The target is an HPt domain-containing protein from Adhaeribacter arboris: MVPKKKPAKIQSSPSLKTRDYNASPPEANYINLTYLQEIAGGDVRFMSDIIILFLQQSPENVKNLNFLAKQNDWENLRKLVHKMRSPITLVGIEKLLKLLTKLEANTSKLIRLESVPSLVNLFTEVWEKAVIELQIKLNNLSQNNLEE

The starting design is a 93-residue minibinder: MRRRRRRGETRAERRRRRRRRRFQRFLIFLFEEDGLGGLSLEELYFLFALIDDEDDEDDEDDEEALAYLLRNEYGLTEADVAEYAAQYRRRLR

Co-folded model of the target and the binder:
Amino acid sequence: MVPKKKPAKIQSSPSLKTRDYNASPPEANYINLTYLQEIAGGDVRFMSDIIILFLQQSPENVKNLNFLAKQNDWENLRKLVHKMRSPITLVGIEKLLKLLTKLEANTSKLIRLESVPSLVNLFTEVWEKAVIELQIKLNNLSQNNLEE
Amino acid sequence: MRRRRRRGETRAERRRRRRRRRFQRFLIFLFEEDGLGGLSLEELYFLFALIDDEDDEDDEDDEEALAYLLRNEYGLTEADVAEYAAQYRRRLR
């Protein structure tokens, strides 16, 4: 069955924003599983387990990040940011790694602290989009799993 | 004569598969305990290679080289490695 969806010039179809992609395919650009795939060596269950752990633990970490920023607790925010680097590196969320680097630098040197709340907000927004993509990748691993 | 190997897997291939599974369990352990502690992929692999003693016949000379590499390239001292190893072995119980 071929989708009769027609050519790109269908700007007139207001039905769904399907044709207006905003030129930003957000769900496809946040996750790079290269590190995890290298470690997994084809073991899909292991990849799924790591992704599940990240999905289970990161909401609490993001909640704490926001709380510490509101409390101006820069020392504990720096410590939390430092610990979050490895899980985020493993699941390959480079945009979050860049934000962690800025947050860690600002809270370590106690500079540009007025930007920390907005950096944490941006971190949260990126994280929300990244976990959507990560969940999709997790579901795809389950469908393509040749367990056994 | 024993055909319990998976699809023609050699003994060497089985050893590599079992070692990889131990490394994966090591990573799950660290993830649960310390969020991987900020260690890179290479550091995690080398740390595991140093503390994994189940299949050390193939790695006889590698332990000295790995300890040197971890210390001089990554700043993980022998005391750091011993602490990770002790925590890991406690969790295996």

The site is mostly helical. The target's Tyr35, Ile39, Phe46, Ile50, Leu53, Phe54, Pro87 and Leu90 offer a largely nonpolar surface, alongside its polar Asp49, Gln57, Lys83 and Ser86. All structures here are predicted, and every verdict on binding is computed from them rather than measured. Each candidate makes swaps in the parent sequence, the best binder so far.

What happens with R20A and L27E, when the binder's Arg20 rests against target Gly41 and its Leu27 against target Ile39 and Phe46? Computed binding goes down sharply, and no reliable pose emerges. A carboxylate facing nonpolar side chains is a likely cost, though losing the arginine may also matter.

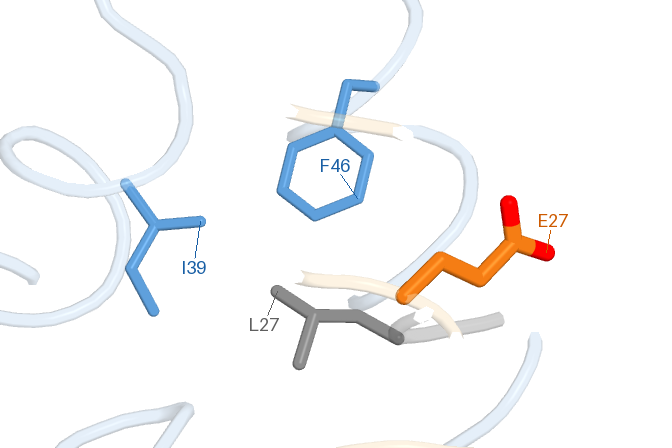
L27E beside target Ile39 and Phe46, with the old side chain gray, the new one orange and target residues blue. Each close-up shows one of several predicted models, with close polar atoms joined by dashes; the text follows the consensus of the predictions, so the two can differ.

How do D34E and L41H fare, given that binder Asp34 forms a salt bridge with target Lys83 and binder Leu41 touches target Tyr35? The candidate ranks lower, and its placement is uncertain. The longer acid may fit the bridge poorly, or histidine may be too polar a replacement for leucine.

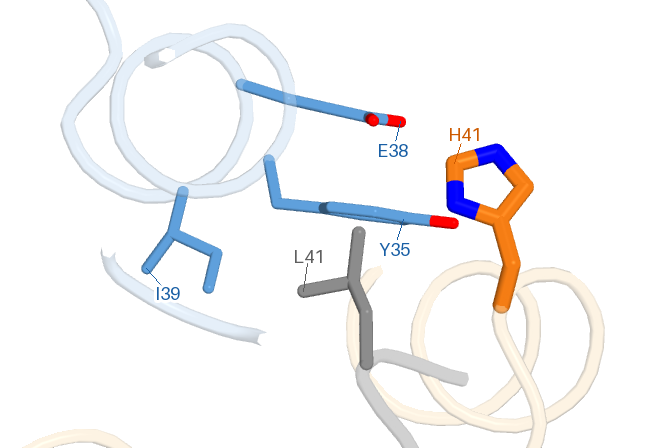
L41H near target Tyr35, Glu38 and Ile39.

What if that leucine grows through L41F, while L39S alters a loop residue whose backbone hydrogen-bonds to target Ser86? Computed binding is about unchanged, so the parent sequence stays. Serine keeps the bond, which needs no particular side chain, and phenylalanine reaches target Tyr35, Ser86, Thr89 and Leu90. Binder Gly37 also bonds to target Ser86, while binder Leu27 loses target Ile39. Added contacts need not add up to a gain.

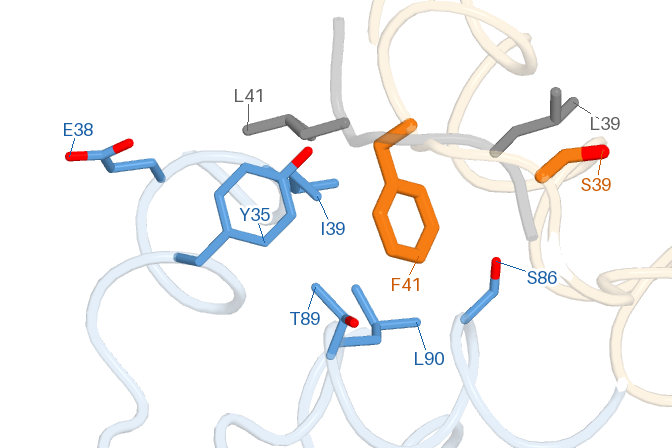
L41F and L39S with target Tyr35, Ser86, Thr89 and Leu90.

Can L27K replace the leucine on target Ile39 and Phe46, while E32Q replaces the glutamate on target Leu53? The predicted effect is strongly negative, with no dependable pose. Both charges have now fared badly at binder position 27, suggesting a need for nonpolar character, although neither swap comes alone.

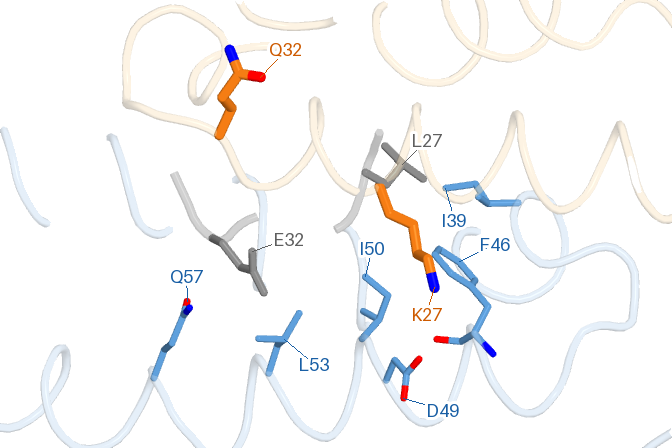
L27K and E32Q with target Ile39, Phe46 and Leu53.

What comes of pairing E32S with L41F, at the contacts with target Leu53 and Tyr35 respectively? This candidate ranks lower. The binder shifts, serine only grazes target Leu53 and Gln57, and phenylalanine meets target Tyr35 and Ile39. Since L41F appeared earlier in a neutral pair, suspicion falls on the shortened side chain at position 32.

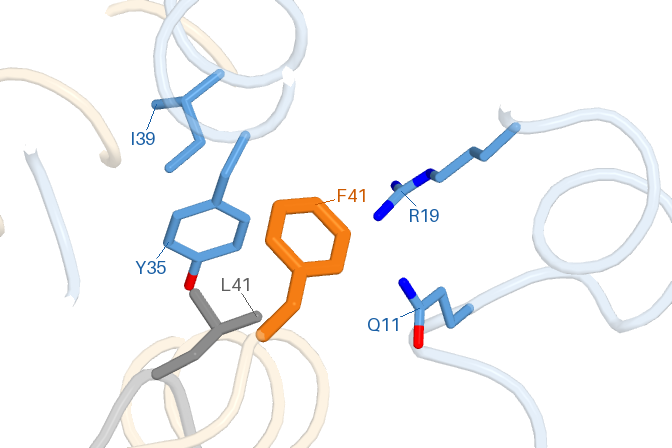
L41F with target Tyr35 and Ile39.

Binder Gln24 hydrogen-bonds to the backbone of target Ala40 and touches Phe46, while binder Phe31 nestles among target Ile50, Leu53, Phe54, Gln57, Pro87 and Leu90. What do Q24S and F31M do? Computed binding goes down, and the binder cannot be placed with confidence. Serine may be too short to make glutamine's bond, but its effect cannot be separated from the loss of the ring.

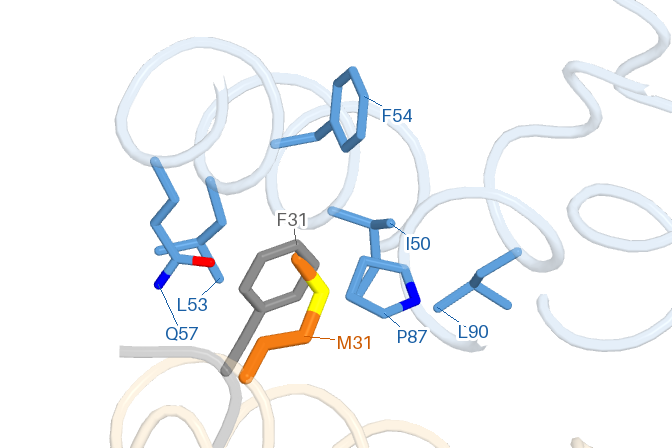
F31M among target Ile50, Leu53, Phe54 and Pro87.

And if F31M comes with L27Y, at the leucine facing target Ile39 and Phe46? The pair is computed to be highly unfavorable. No trustworthy pose shows why, but tyrosine's bulk and hydroxyl may not suit the space that leucine fills.

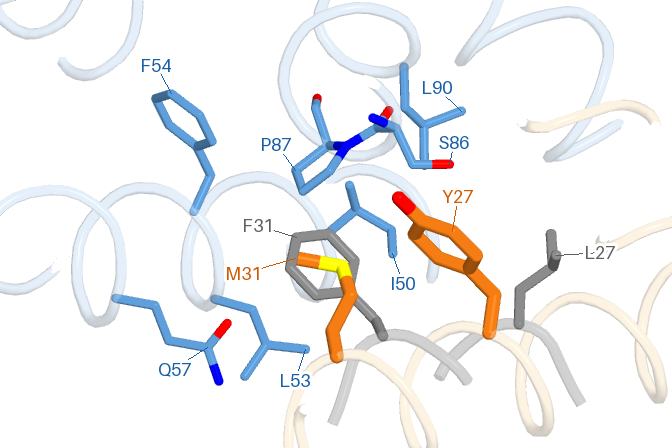
F31M and L27Y with target Ile50, Phe54, Ser86 and Leu90.

What about E32Y, at the contact with target Leu53, plus G35S, in a loop glycine with no stable target partner? The predicted effect is negative, and the pose is unresolved. The ring may crowd the interface, or the loop may need glycine's flexibility.

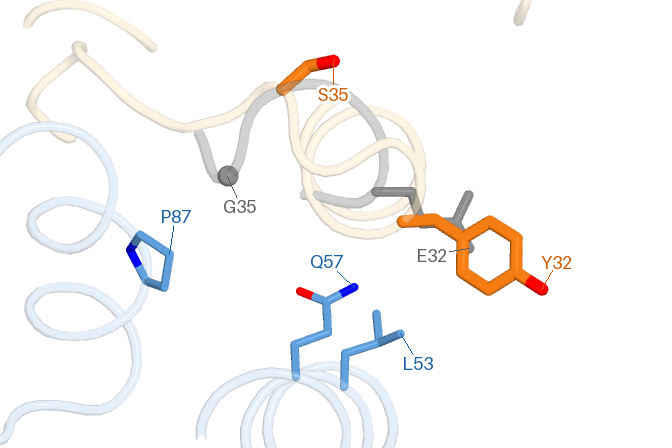
E32Y and G35S near target Leu53, Gln57 and Pro87.

How does F31M, at the broadly packed phenylalanine, fare when E32R replaces the glutamate on target Leu53? Computed binding goes up, and this becomes the parent sequence. Methionine lies against target Ile50, Leu53 and Phe54, and its backbone hydrogen-bonds to target Gln57. Arginine only brushes target Leu53 and Gln57. A flexible nonpolar chain seems to suit this patch, so the earlier setbacks with F31M may reflect its companions, though neither swap here earns sole credit.

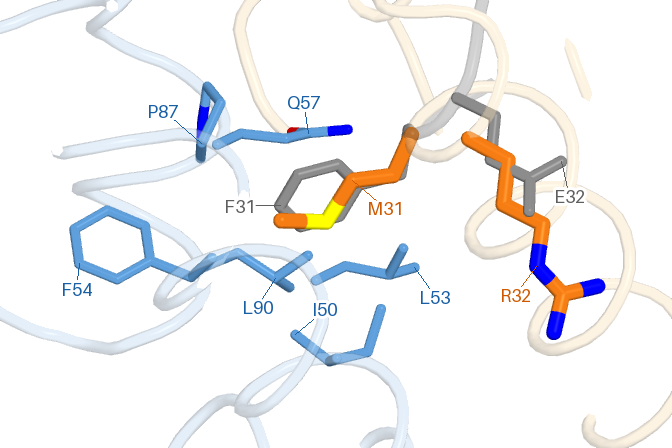
F31M and E32R with target Ile50, Leu53, Phe54 and Gln57.

Binder Ile28 now touches target Phe46, Asp49, Ile50 and Leu53, binder Leu41 touches target Tyr35, and binder Asp62 has no lasting contact. What follows from I28V, L41I and D62E? The candidate ranks higher, and all three swaps carry forward. Valine gives up only target Leu53, isoleucine adds target Leu90, and glutamate stays off the interface. Binder Leu27 loses target Ile39. The reshaped nonpolar side chains may seat the two helices more comfortably.

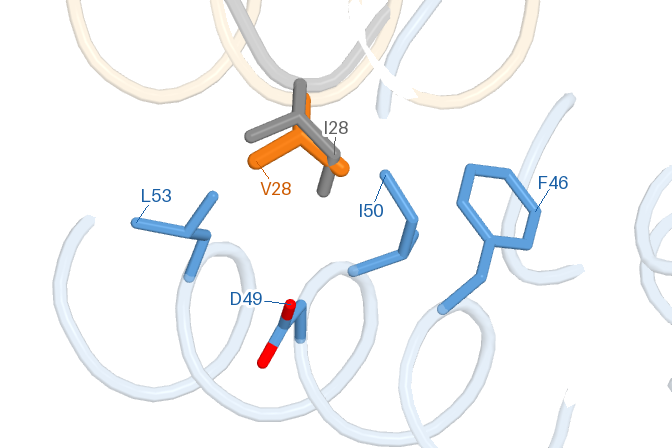
I28V against target Phe46, Asp49, Ile50 and Leu53.

What if V28I restores the larger residue against target Phe46, Asp49 and Ile50, while L44M changes a leucine that skims target Ser86? Computed binding goes down. Isoleucine regains target Leu53 and binder Leu27 regains target Ile39, while methionine remains marginal. This hints that valine fits better despite touching less, although L44M could contribute.

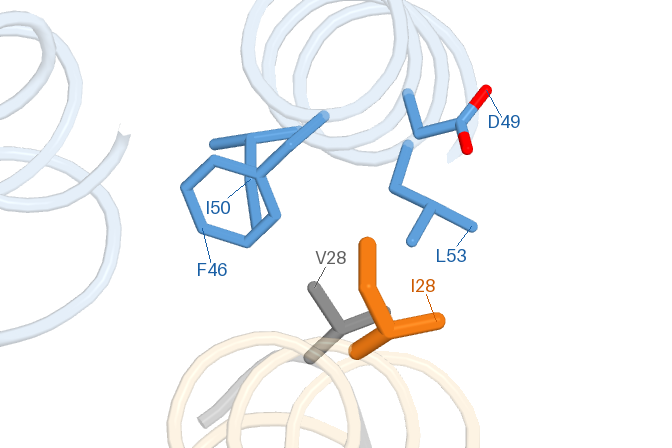
V28I beside target Phe46, Asp49, Ile50 and Leu53.

Do D58L and L69Y matter, when neither old residue holds a target contact? Their predicted effect is positive, and both join the parent sequence. The pose shifts, but neither new residue settles on the target, so direct contacts do not explain the gain.

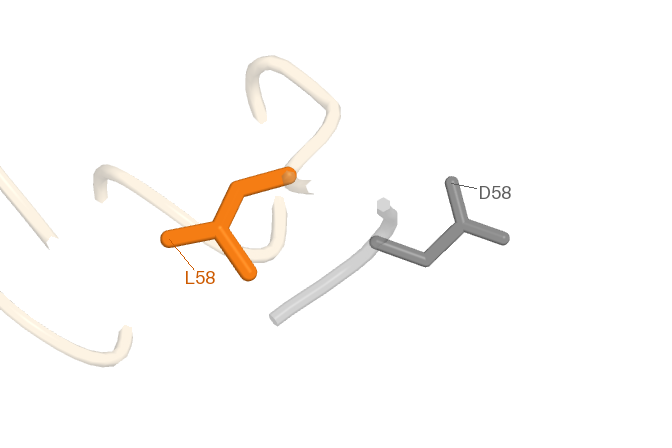
D58L, with no target residue near enough to draw.

Binder Arg20 now grazes target Glu38, Ile39 and Gly41, binder Val28 sits on target Phe46, Asp49 and Ile50, and binder Ile41 spans target Tyr35 and Leu90. Where do R20T, V28A and I41F lead? The candidate ranks far lower. Threonine merely brushes target Pro14, alanine hardly reaches target Phe46, Ile50 and Leu53, and phenylalanine keeps only target Tyr35. Thinner packing is the likely cause, with alanine perhaps too small for its place.

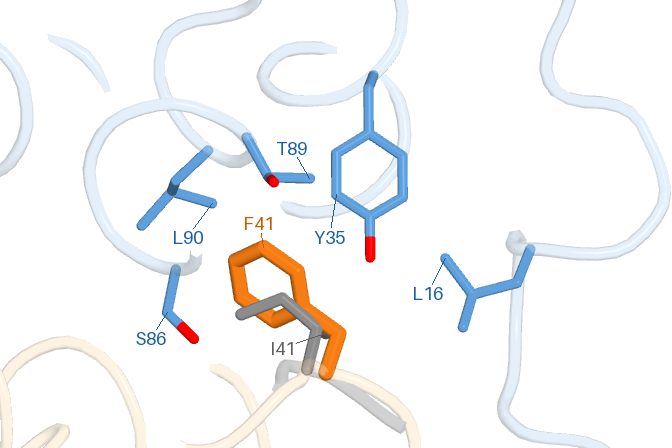
I41F with target Tyr35, Ser86, Thr89 and Leu90.

What do V28I, M31Q and R32E do to that same valine, the methionine on target Ile50, Leu53 and Phe54, and the arginine now resting on target Leu53? Computed binding goes down steeply. In a shifted pose, positions 28 and 32 keep their partners. Glutamine retains target Leu53 and the backbone bond to Gln57, but loses Ile50 and Phe54, probably because its polar amide suits them poorly.

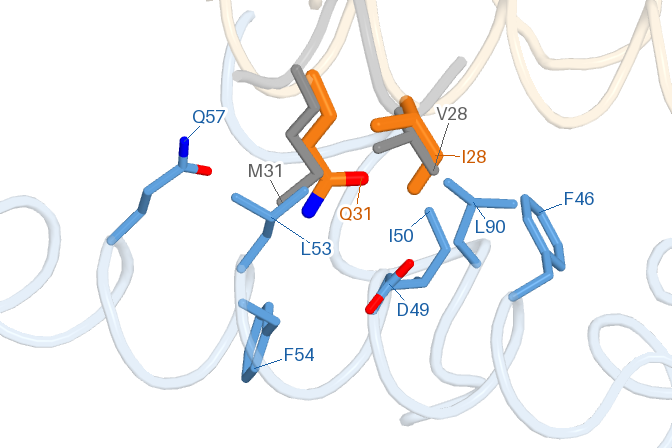
M31Q and V28I with target Phe46, Ile50, Leu53 and Phe54.

How about D34Y and F46L, when neither binder Asp34 nor binder Phe46 has a consistent target contact at this stage? The pair is computed to be favorable and is kept. The replacements make no consistent contact either, leaving the gain unexplained by the interface.

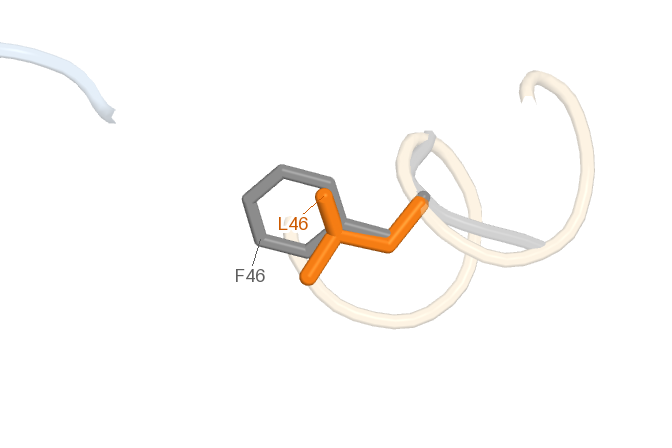
F46L in the binder, with no target residue within drawing range.

What results from R16E and Y88F, again at binder residues without a stable target partner? The candidate ranks lower. Neither new residue engages the target, but the pose moves: binder Phe23 gains target Ile39, and binder Tyr69 loses a contact it has acquired with target Lys6. The effect is presumably indirect.

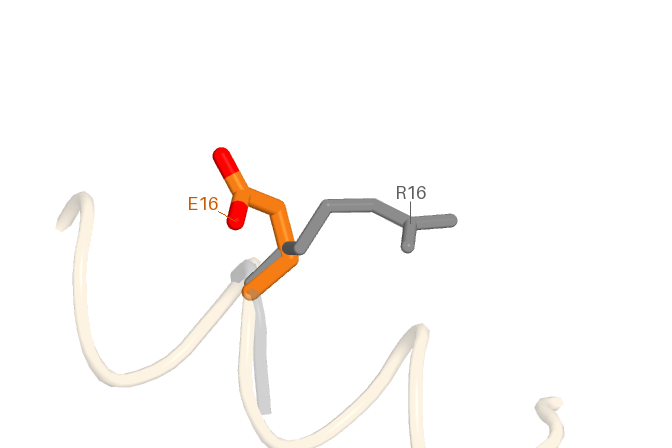
R16E, with no target residue close enough to show.

Binder Arg20 now hydrogen-bonds to the backbone of target Glu38 and leans on Gly41, while binder Glu62 holds no target contact. What do R20V and E62W bring? The predicted effect is negative. Valine only grazes target Ile39, tryptophan finds no partner, and the pose shifts, with binder Tyr69 again leaving target Lys6. Losing arginine's reach and hydrogen bond is a plausible reason.

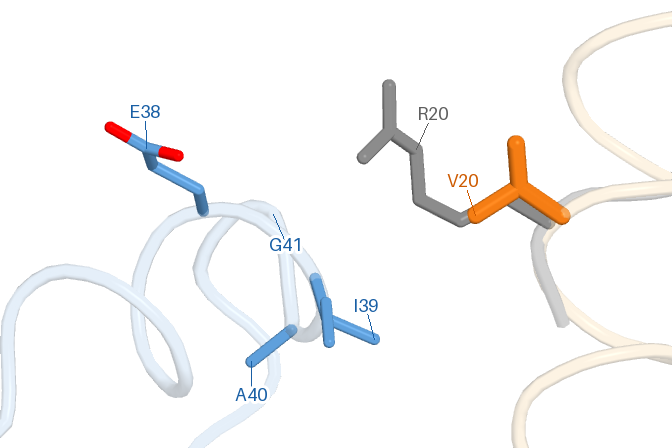
R20V near target Glu38, Ile39, Ala40 and Gly41.

The best design carries I28V, F31M, E32R, D34Y, L41I, F46L, D58L, D62E and L69Y. It ranks far higher than the start, with a confidently predicted interface: MRRRRRRGETRAERRRRRRRRRFQRFLVFLMREYGLGGLSIEELYLLFALIDDEDDELDEDEEEALAYYLRNEYGLTEADVAEYAAQYRRRLR

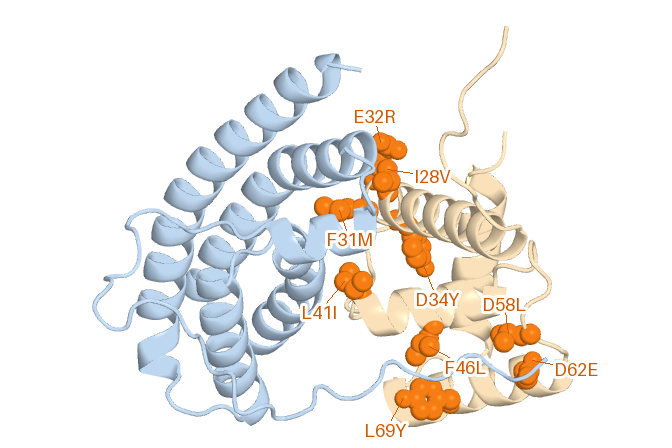
The final complex, with the target pale blue, the binder pale orange and side chains that differ from the start as orange spheres.

The predictions favor a binder whose first helix lays medium-sized nonpolar side chains across target Phe46, Ile50, Leu53 and Phe54: leucine at 27, valine at 28 and methionine at 31. Long polar residues flank them, with binder Arg20 and Gln24 bonding to the target backbone from Glu38 to Ala40, and binder Arg32 resting on target Leu53. Elsewhere, binder Ile41 bridges target Tyr35 and Leu90, the backbone of the preceding loop bonds to target His82 and Ser86, and binder Tyr69 meets target Lys6.

The predictions disfavor charge or a bulky ring at binder position 27, alanine at 28, a polar amide at 31, and short side chains at 20, 24 or 32. Because the swaps come in groups, each preference is an inference, and some computed gains arise at positions with no direct contact to explain them.